User: Here is a nanobody designed against a tetratricopeptide repeat protein from the Bacteroidota/Chlorobiota group, with each chain numbered sequentially.

Target: MQNTRLEQLKQYLLNEPDDSFLKYAIATEYIKLDQLDEALNYFTELVTTDENYVGTYYHLGKLYEKLSKKDDAEATYKKGLMIARKAGKMHAAAELQQALNSVLGLDYEDD

Starting nanobody: DVQLVESGGGLVQPGGSLRLSCAASESIPIGGRFAWYRQGPGEQRELVAVIFITGAALYADSVKGRFTISRDNAKNMVYLLMSNLRPEDTAVYYCNRITTGPWGQGTQVTVSS

Folding the sequences together gives this model.
């Protein structure tokens, strides 16, 4: 089944190849389609060209967890947390801290 | 400024193939993004294909399935393989980094029976 939203986003990105949101949106569409290698390509492009795009890090970390790459997920969450705190993005920092705690096995001790 | 030099154009029959090449006048850093553009007679320059740092590629609908952009980072080369060419593909083809910069002279592709 062809995903017309993904193809539309790709056409938009073709016309705006520096657009970080479009790379993000394409990567998340690939996750929904369970095309994880393609998602990784677009998140990797995004972090390479715009490391301060805070939205990348939560989803990339979750993608690494789904790929059974816990060390990469941990590193991703730590980098995202540093970027979010430096940018004053407190909601994103809280989400990244929670994800980091989860991958480290720390959140189940809070009962 | 790094100048990009296009080559490989020529006159071909409809249905034919050409491979265009893009070389830097100096070394291009590994990880750069590149695009091919074309400009037909009396038309605006249009984006044809993009290759990202990761090797992911995007294509204009008019060329999807017929053109392939590729790169050889060791040689600092970007290529455009054009297959099943049609008269409407006639244009001067340019390569450039995705961000603006100086344009080369381009390479003429003419598809005529």
């Amino acid at each position: 089944m062809q995903n017309t939203r993904l193809e539309q986003l790709k056409q938009y990105l073709l016309n705006e190849p520096d657009d970080s949101f479009l790379k993000y949106a394409i990567a998340t569409e690939y996750i929904k389609l369970d095309q994880l290698d393609e998602a990784l390509n677009y998140f990797t492009e995004l972090v390479t060209t715009d490391e301060n795009y805070v939205g990348t890090y939560y989803h990339l970390g979750k993608l690494y967890e789904k790929l059974s790459k816990k060390d990469d997920a941990e590193a991703t969450y730590k980098k995202g947390l540093m970027i979010a705190r430096k940018a004053g993005k407190m909601h994103a920092a809280a989400e990244l801290q929670q994800a980091l705690n989860s991958v480290l096995g720390l959140d189940y001790e809070d009962d | 400024d790094v100048q990009l030099v296009e080559s490989g154009g020529g006159l071909v029959q409809p249905g034919g193939s050409l491979r265009l090449s893009c070389a830097a006048s100096e070394s291009i850093p590994i990880g750069g993004r590149f695009a091919w553009y074309r400009q037909g007679p009396g038309e605006q320059r249009e984006l044809v294909a993009v290759i990202f740092i990761t090797g992911a590629a995007l294509y204009a609908d008019s060329v999807k399935g017929r053109f392939t952009i590729s790169r050889d980072n060791a040689k600092n080369m970007v290529y455009l393989l054009m297959s099943n060419l049609r008269p409407e593909d006639t244009a001067v083809y340019y390569c450039n980094r995705i961000t603006t910069g100086p344009w080369g002279q381009g390479t003429q592709v003419t598809v005529s029976s």

How does it sit?

Advisor: It rests mainly on the target's helices. The binder's Leu47, Val50 and Leu58 gather around target Leu14, while its CDR2 residues Phe52, Ile53, Thr54 and Ala56 cover the stretch from target Tyr42 to Thr48. Binder Arg33 and Ile98 reach the target loop at Asp18 and Pro17. All structures and outcomes here are model predictions, untested by experiment. Each step mutates the reference, meaning the best design so far.

User: Explain briefly how R33T, F52L, I98G and T99L together change binding.

Advisor: They erode predicted binding severely. In the reference, Arg33 forms a salt bridge with target Asp18, Phe52 lies against target Leu13, Tyr42 and Glu45, and Ile98 meets target Pro17. Shrinking all three may remove too much support, but the variant has no reliable pose to inspect.

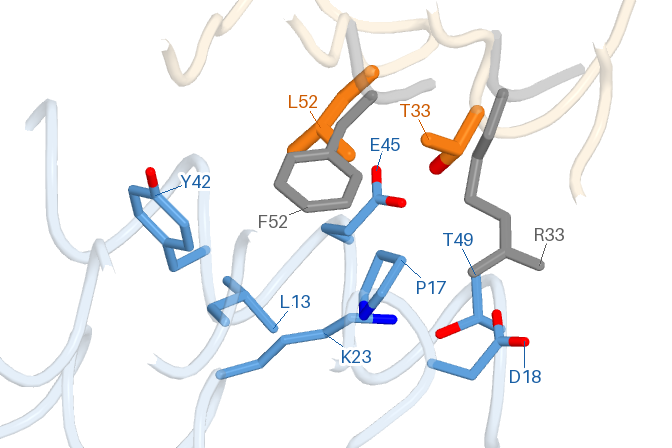
R33T and F52L overlaid on the reference pose, with old side chains gray, new ones orange, and target residues including Asp18 and Tyr42 blue. These views use one predicted model apiece and draw its polar contacts as dashes; the text follows the consensus of the predictions, so the two can differ.

User: Rate R33Y with F52L as a modification.

Advisor: Harmful, most likely. Tyrosine gives up the charge pairing with target Asp18, and leucine offers less surface than phenylalanine. The model cannot place this variant confidently, so the cause stays open.

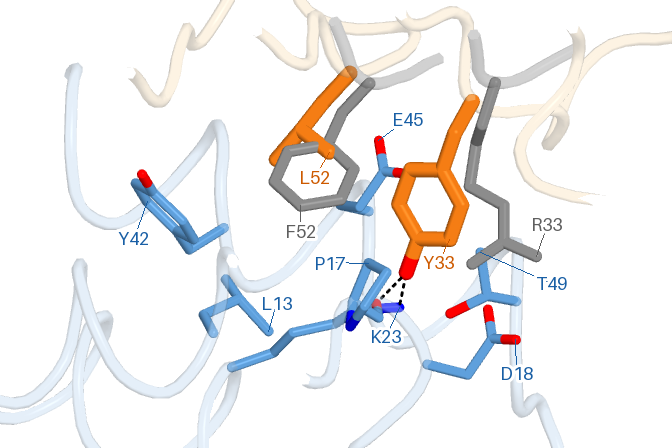
R33Y and F52L near target Leu13, Asp18 and Tyr42.

User: Would I30P with R33Y be worth keeping?

Advisor: Not especially; predicted binding barely changes. Tyr33 trades the salt bridge for packing on target Pro17 and Asp18, and removes a positive charge beside target Lys23. Pro30 grazes target Thr48. Meanwhile, binder Ile53 and Ile98 stop packing on target Glu45 and Pro17, respectively, perhaps cancelling any gain.

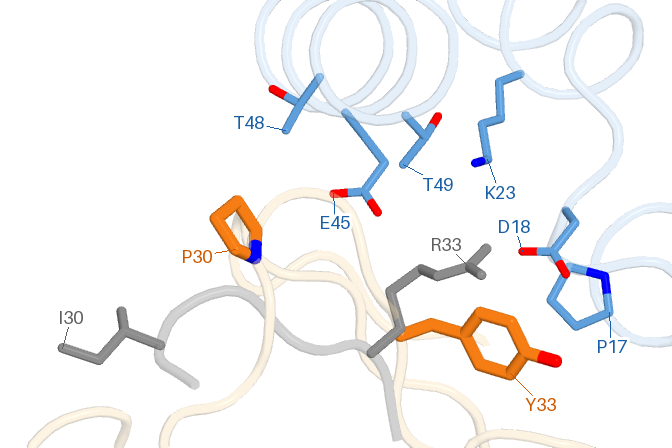
R33Y and I30P near target Pro17, Asp18 and Thr48.

User: After R33E, I53T, L58Y and I98F, does the binder bind more or less avidly?

Advisor: Far less avidly, the model suggests, and no dependable pose emerges. Glu33 could repel target Asp18, but the other mutations also disturb contacts, including Leu58's with target Lys10, Leu13 and Leu14.

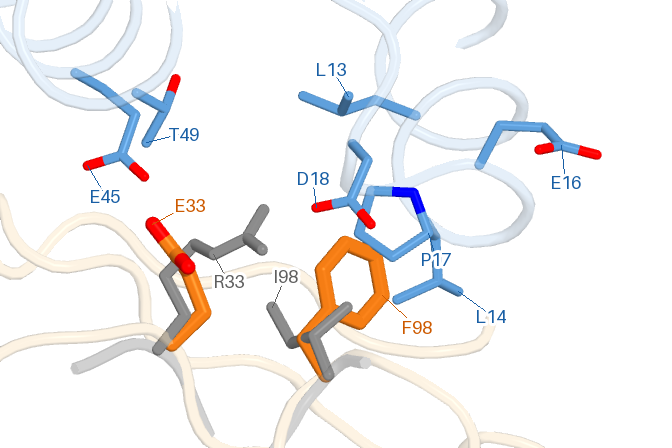
R33E and I98F on the reference pose, near target Pro17 and Asp18.

User: What are F52L, I53T, I98F and T99D likely to do?

Advisor: Likely diminish binding sharply. Thr53 offers less hydrophobic surface to target Glu45 and Thr48, and Asp99 puts an acid where threonine brushed target Asp18. With the pose uncertain, these are only possible causes.

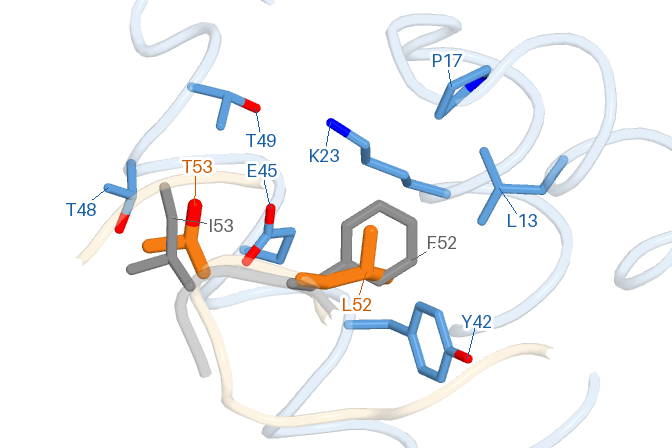
F52L and I53T on the reference pose, near target Glu45 and Thr48.

User: How do F52L and L58F change binding?

Advisor: They erode it badly in the prediction, leaving no trustworthy pose. Both old side chains touch target Leu13, and moving the ring from one position to the other may spoil their fit.

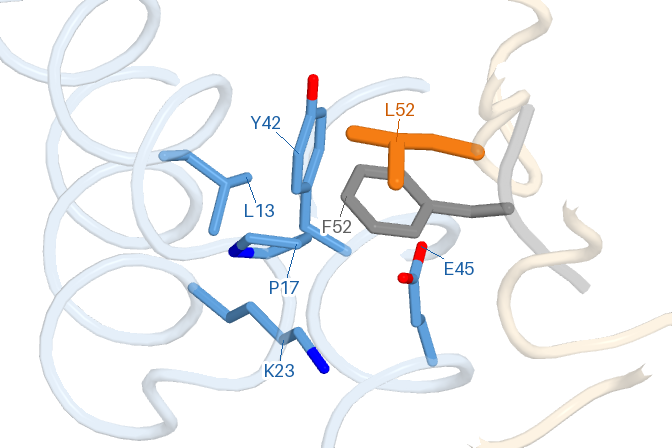
F52L near target Leu13, Tyr42 and Glu45.

User: How would you rate F52L with T99P?

Advisor: Beneficial, most likely, and the pair enters the reference. Leu52 keeps its packing on target Glu45 but loses Leu13 and Tyr42, while Pro99 gives up the faint touch on target Asp18. Those contacts don't explain the gain. Proline may stiffen CDR3, though neither mutation is isolated.

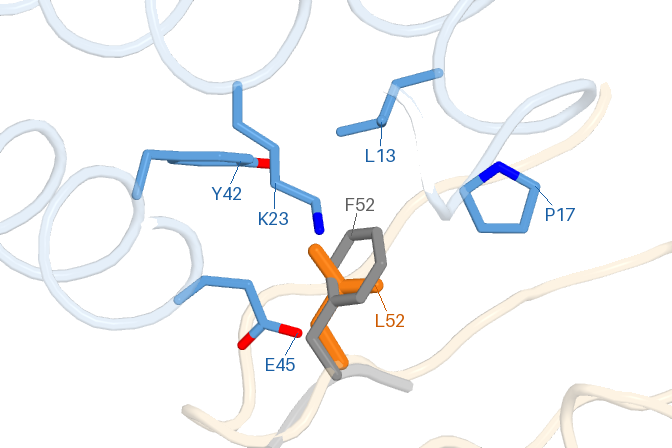
F52L with target Leu13, Tyr42 and Glu45.

User: If R33N, T54Y, A57Y and L58V were adopted, would they be worth keeping?

Advisor: No, predicted binding declines steeply and the pose becomes unreliable. The reference's Thr54 nestles against target Asn41, Thr44 and Glu45, with hydrogen bonds that a bulky tyrosine may be unable to reproduce. Asn33 also forfeits the salt bridge, and Val58 has less reach than leucine.

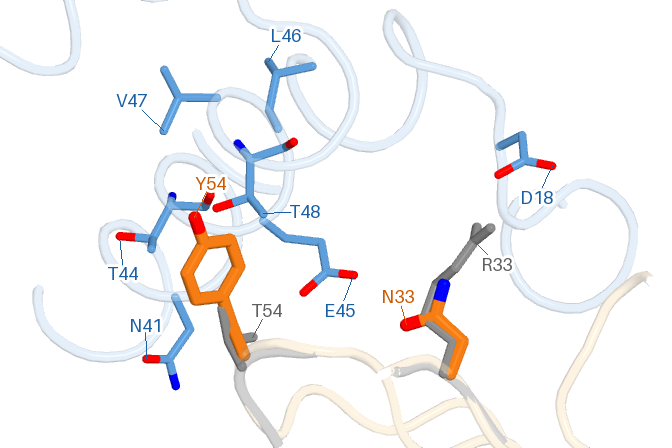
T54Y and R33N on the reference pose, near target Asp18, Thr44 and Glu45.

User: Is binding more or less avid after R33H and Y59H?

Advisor: Much less avid, by prediction, with no convincing pose. Shorter and mostly neutral, histidine may miss Arg33's bonds to target Asp18 and the Pro17 backbone. Tyr59 bonds to target Gln11 through its own backbone, so that mutation's role is less clear.

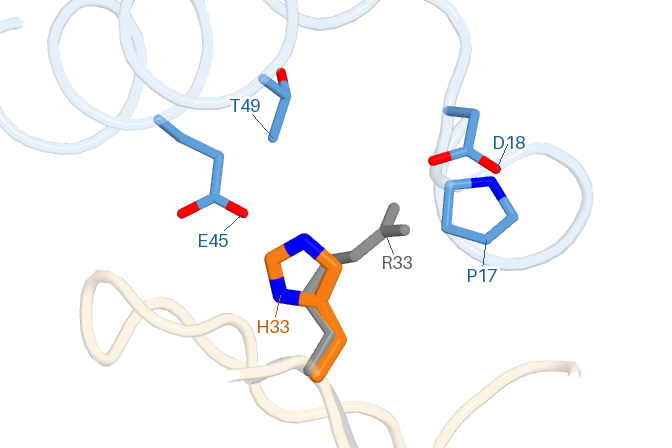
R33H on the reference pose, near target Pro17 and Asp18.

User: What's A56I likely to do?

Advisor: Likely enhance binding greatly, so Ile56 joins the reference. Alanine touches only target Tyr42, whereas isoleucine also reaches Asn41 and Glu45. This lone mutation earns the credit, probably because its branched hydrocarbon fills spare room against the aromatic ring and the neighbors' nonpolar portions.

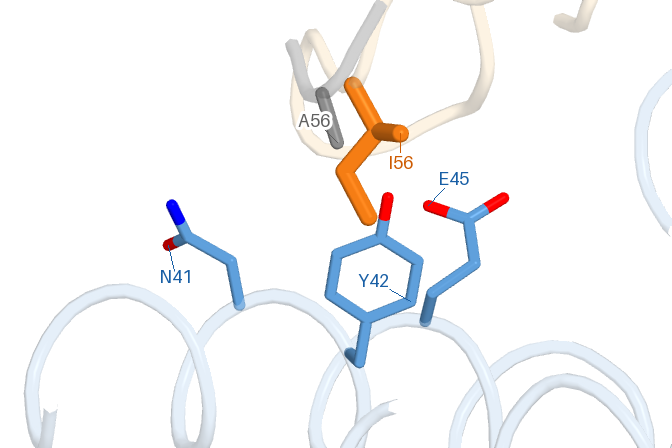
A56I with target Asn41, Tyr42 and Glu45.

User: Explain what R33H and T54S do to binding.

Advisor: They are predicted to erode it heavily, and the pose is unresolved. Serine keeps a hydroxyl but lacks threonine's methyl, which may help it pack on target Thr44 and Glu45. Losing Arg33's salt bridge could also be responsible.

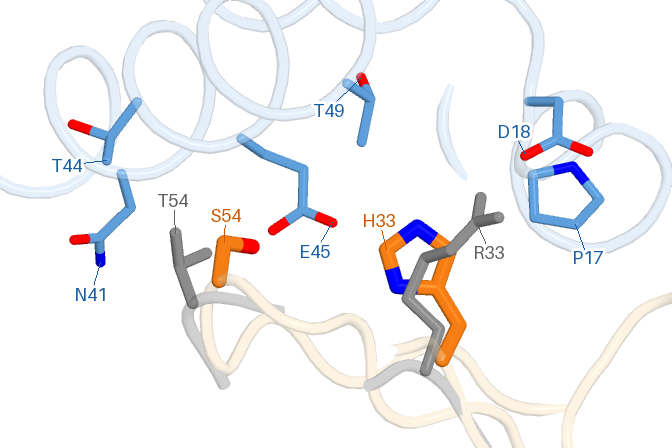
T54S and R33H on the reference pose, near target Asp18, Thr44 and Glu45.

User: Rate I53Y with L58I.

Advisor: Harmful, most likely. Tyr53 retains the backbone hydrogen bond to target Glu45 and the contact with Thr48, but no longer packs on Glu45. Ile58 meets the same target residues as leucine, though its different branching could fit them less well.

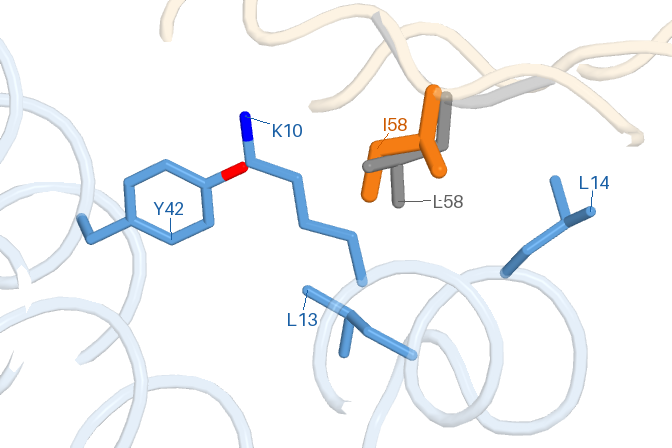
L58I with target Lys10, Leu13 and Leu14.

User: Would G31T be worth adopting?

Advisor: Not especially; computed binding is about the same. Neither glycine nor threonine makes steady contact with the target from this CDR1 position, so the reference keeps Gly31.

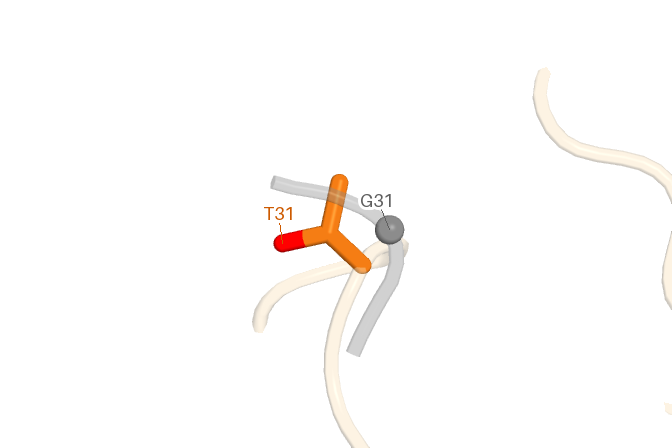
G31T, with no target residue close enough to draw.

User: After P29L, I30P, R33Y and F34M, is binding more or less avid?

Advisor: More avid, the model indicates, and all four enter the reference. Only Tyr33 touches the target steadily, packing on Pro17 and Asp18 and hydrogen-bonding to Asp18 and Lys23. Its neutral hydroxyl can serve both charges, whereas arginine may repel the lysine. Binder Leu52 gains target Pro17, Ile53 shifts from target Thr48 to Thr49, and Thr54 picks up Thr48. Since R33Y brought no gain in earlier combinations, its surroundings probably matter.

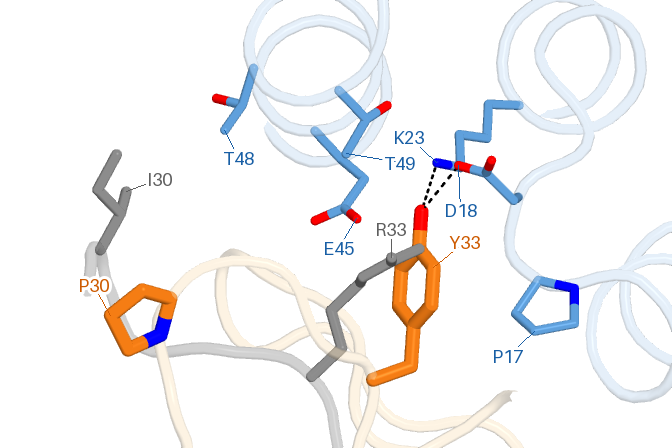
R33Y and I30P near target Pro17, Asp18 and Lys23.

User: What's L58W likely to do to binding?

Advisor: Likely diminish it greatly. Trp58 keeps target Lys10, Leu13 and Leu14 and adds packing and a hydrogen bond with Tyr42. However, binder Tyr33 loses target Asp18 and binder Leu47 loses target Leu14. Despite new contacts elsewhere, the large ring seems to push the binder out of its better fit.

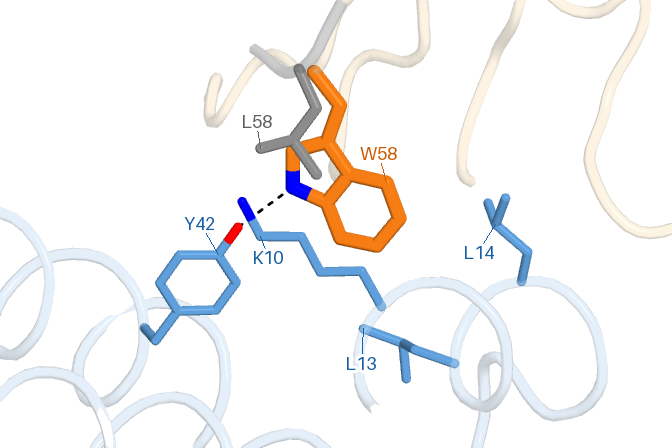
L58W with target Lys10, Leu13, Leu14 and Tyr42, the old binder overlaid on the new pose.

User: How do G55N and Y59F change binding?

Advisor: They leave predicted binding about as is, and neither is kept. Phe59 preserves the backbone hydrogen bond to target Gln11, which needs no hydroxyl. Asn55 loses glycine's slight touch on target Glu45, and binder Thr54 stops packing there, apparently at little cost.

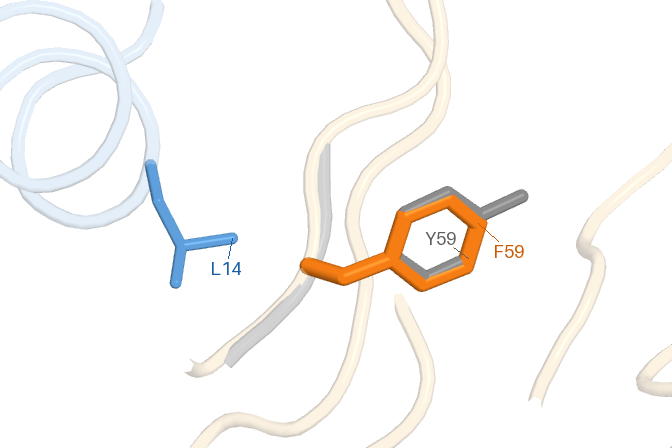
Y59F near target Leu14.

User: How do you rate I53F with L58P?

Advisor: Very harmful, most likely, with no credible pose. Proline could distort the binder's strand and would lack leucine's reach toward target Leu13 and Leu14. Phenylalanine may also fit poorly where Ile53 meets target Thr49.

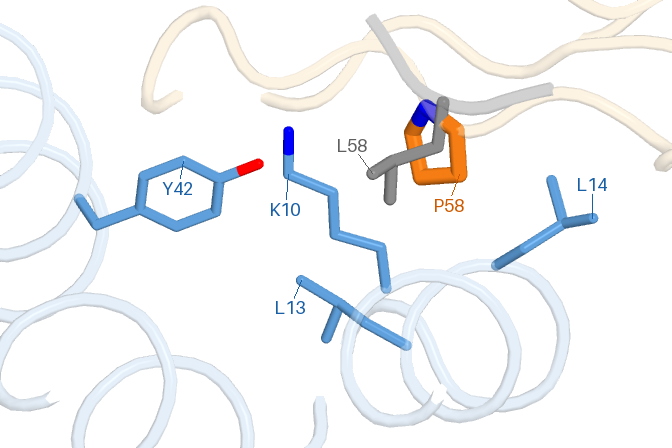
L58P on the reference pose, near target Lys10, Leu13 and Leu14.

User: Would V50S with T54K be worth keeping?

Advisor: No, computed binding falls sharply and the placement is uncertain. Serine removes Val50's hydrophobic cover for target Leu14. Lysine might seem a match for target Glu45, but it replaces a compact threonine that already packs and hydrogen-bonds there.

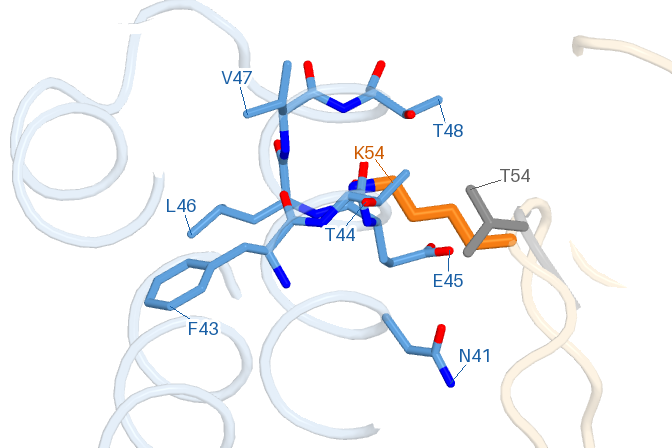
T54K on the reference pose, near target Thr44, Glu45 and Thr48.

User: After Y33Q, L52Y, T54L and Y59H, does it bind more or less avidly?

Advisor: Less avidly, according to the model. Gln33 keeps the hydrogen bonds to target Asp18 and Lys23 but loses the ring's packing. Leu54 loses its side-chain bond to target Glu45, His59 only grazes target Gln11, and binder Val50 leaves target Leu14. These losses seem to outweigh the gains, including Tyr52's contacts with target Leu13, Lys23 and the Pro17 backbone.

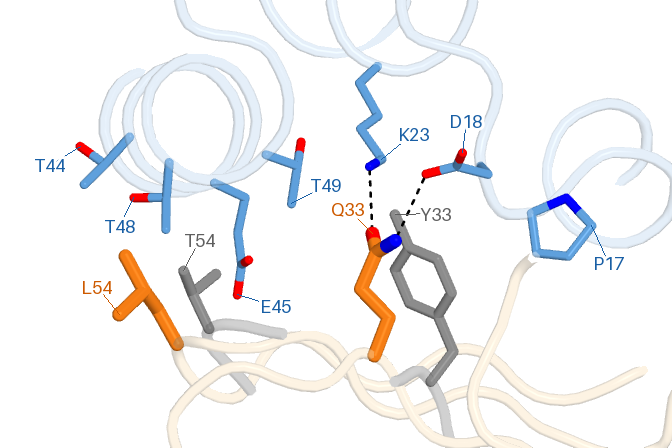
Y33Q and T54L near target Asp18, Lys23 and Glu45.

User: Which design comes out best, and what does this target want?

Advisor: The best carries P29L, I30P, R33Y, F34M, F52L, A56I and T99P. It is predicted to bind far better than the start, with a confidently modelled interface.

Final nanobody: DVQLVESGGGLVQPGGSLRLSCAASESILPGGYMAWYRQGPGEQRELVAVILITGIALYADSVKGRFTISRDNAKNMVYLLMSNLRPEDTAVYYCNRIPTGPWGQGTQVTVSS

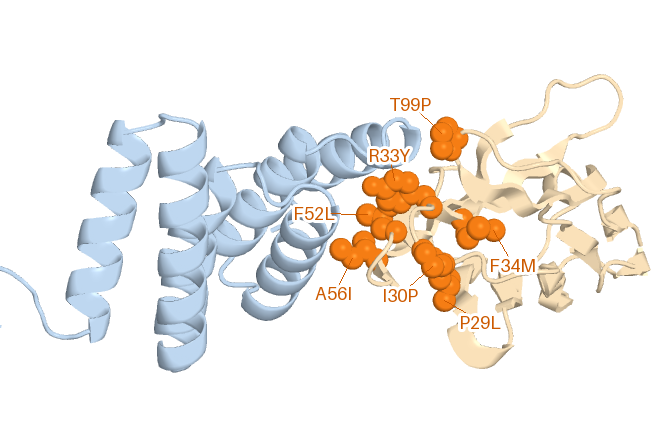
The final complex, with the target pale blue, the binder pale orange and the mutated side chains as orange spheres.

The predictions favor aliphatic side chains on the target's helices: binder Leu47, Val50 and Leu58 around target Leu14, and binder Ile56 against target Asn41, Tyr42 and Glu45. Ile56 is the clearest individual gain. Target Glu45 is also held by binder Leu52, the Ile53 backbone and the small, hydrogen-bonding Thr54.

At the target's loop, the favored design uses Tyr33 to pack on Pro17 and bond to both Asp18 and Lys23, with binder Ile98 also covering Pro17. Tyr33 and Leu52 are favored only in certain combinations. At the edge, binder Asp61 and the Tyr59 backbone bond to target Gln11, and binder Lys64 pairs with target Glu7.

The predictions argue against tryptophan at binder position 58. They also discourage replacing Val50, Ile53, Thr54 or Leu58 more generally, though that evidence comes from combined mutations. Added bulk appears to help where it fills a gap without dislodging the contacts around it.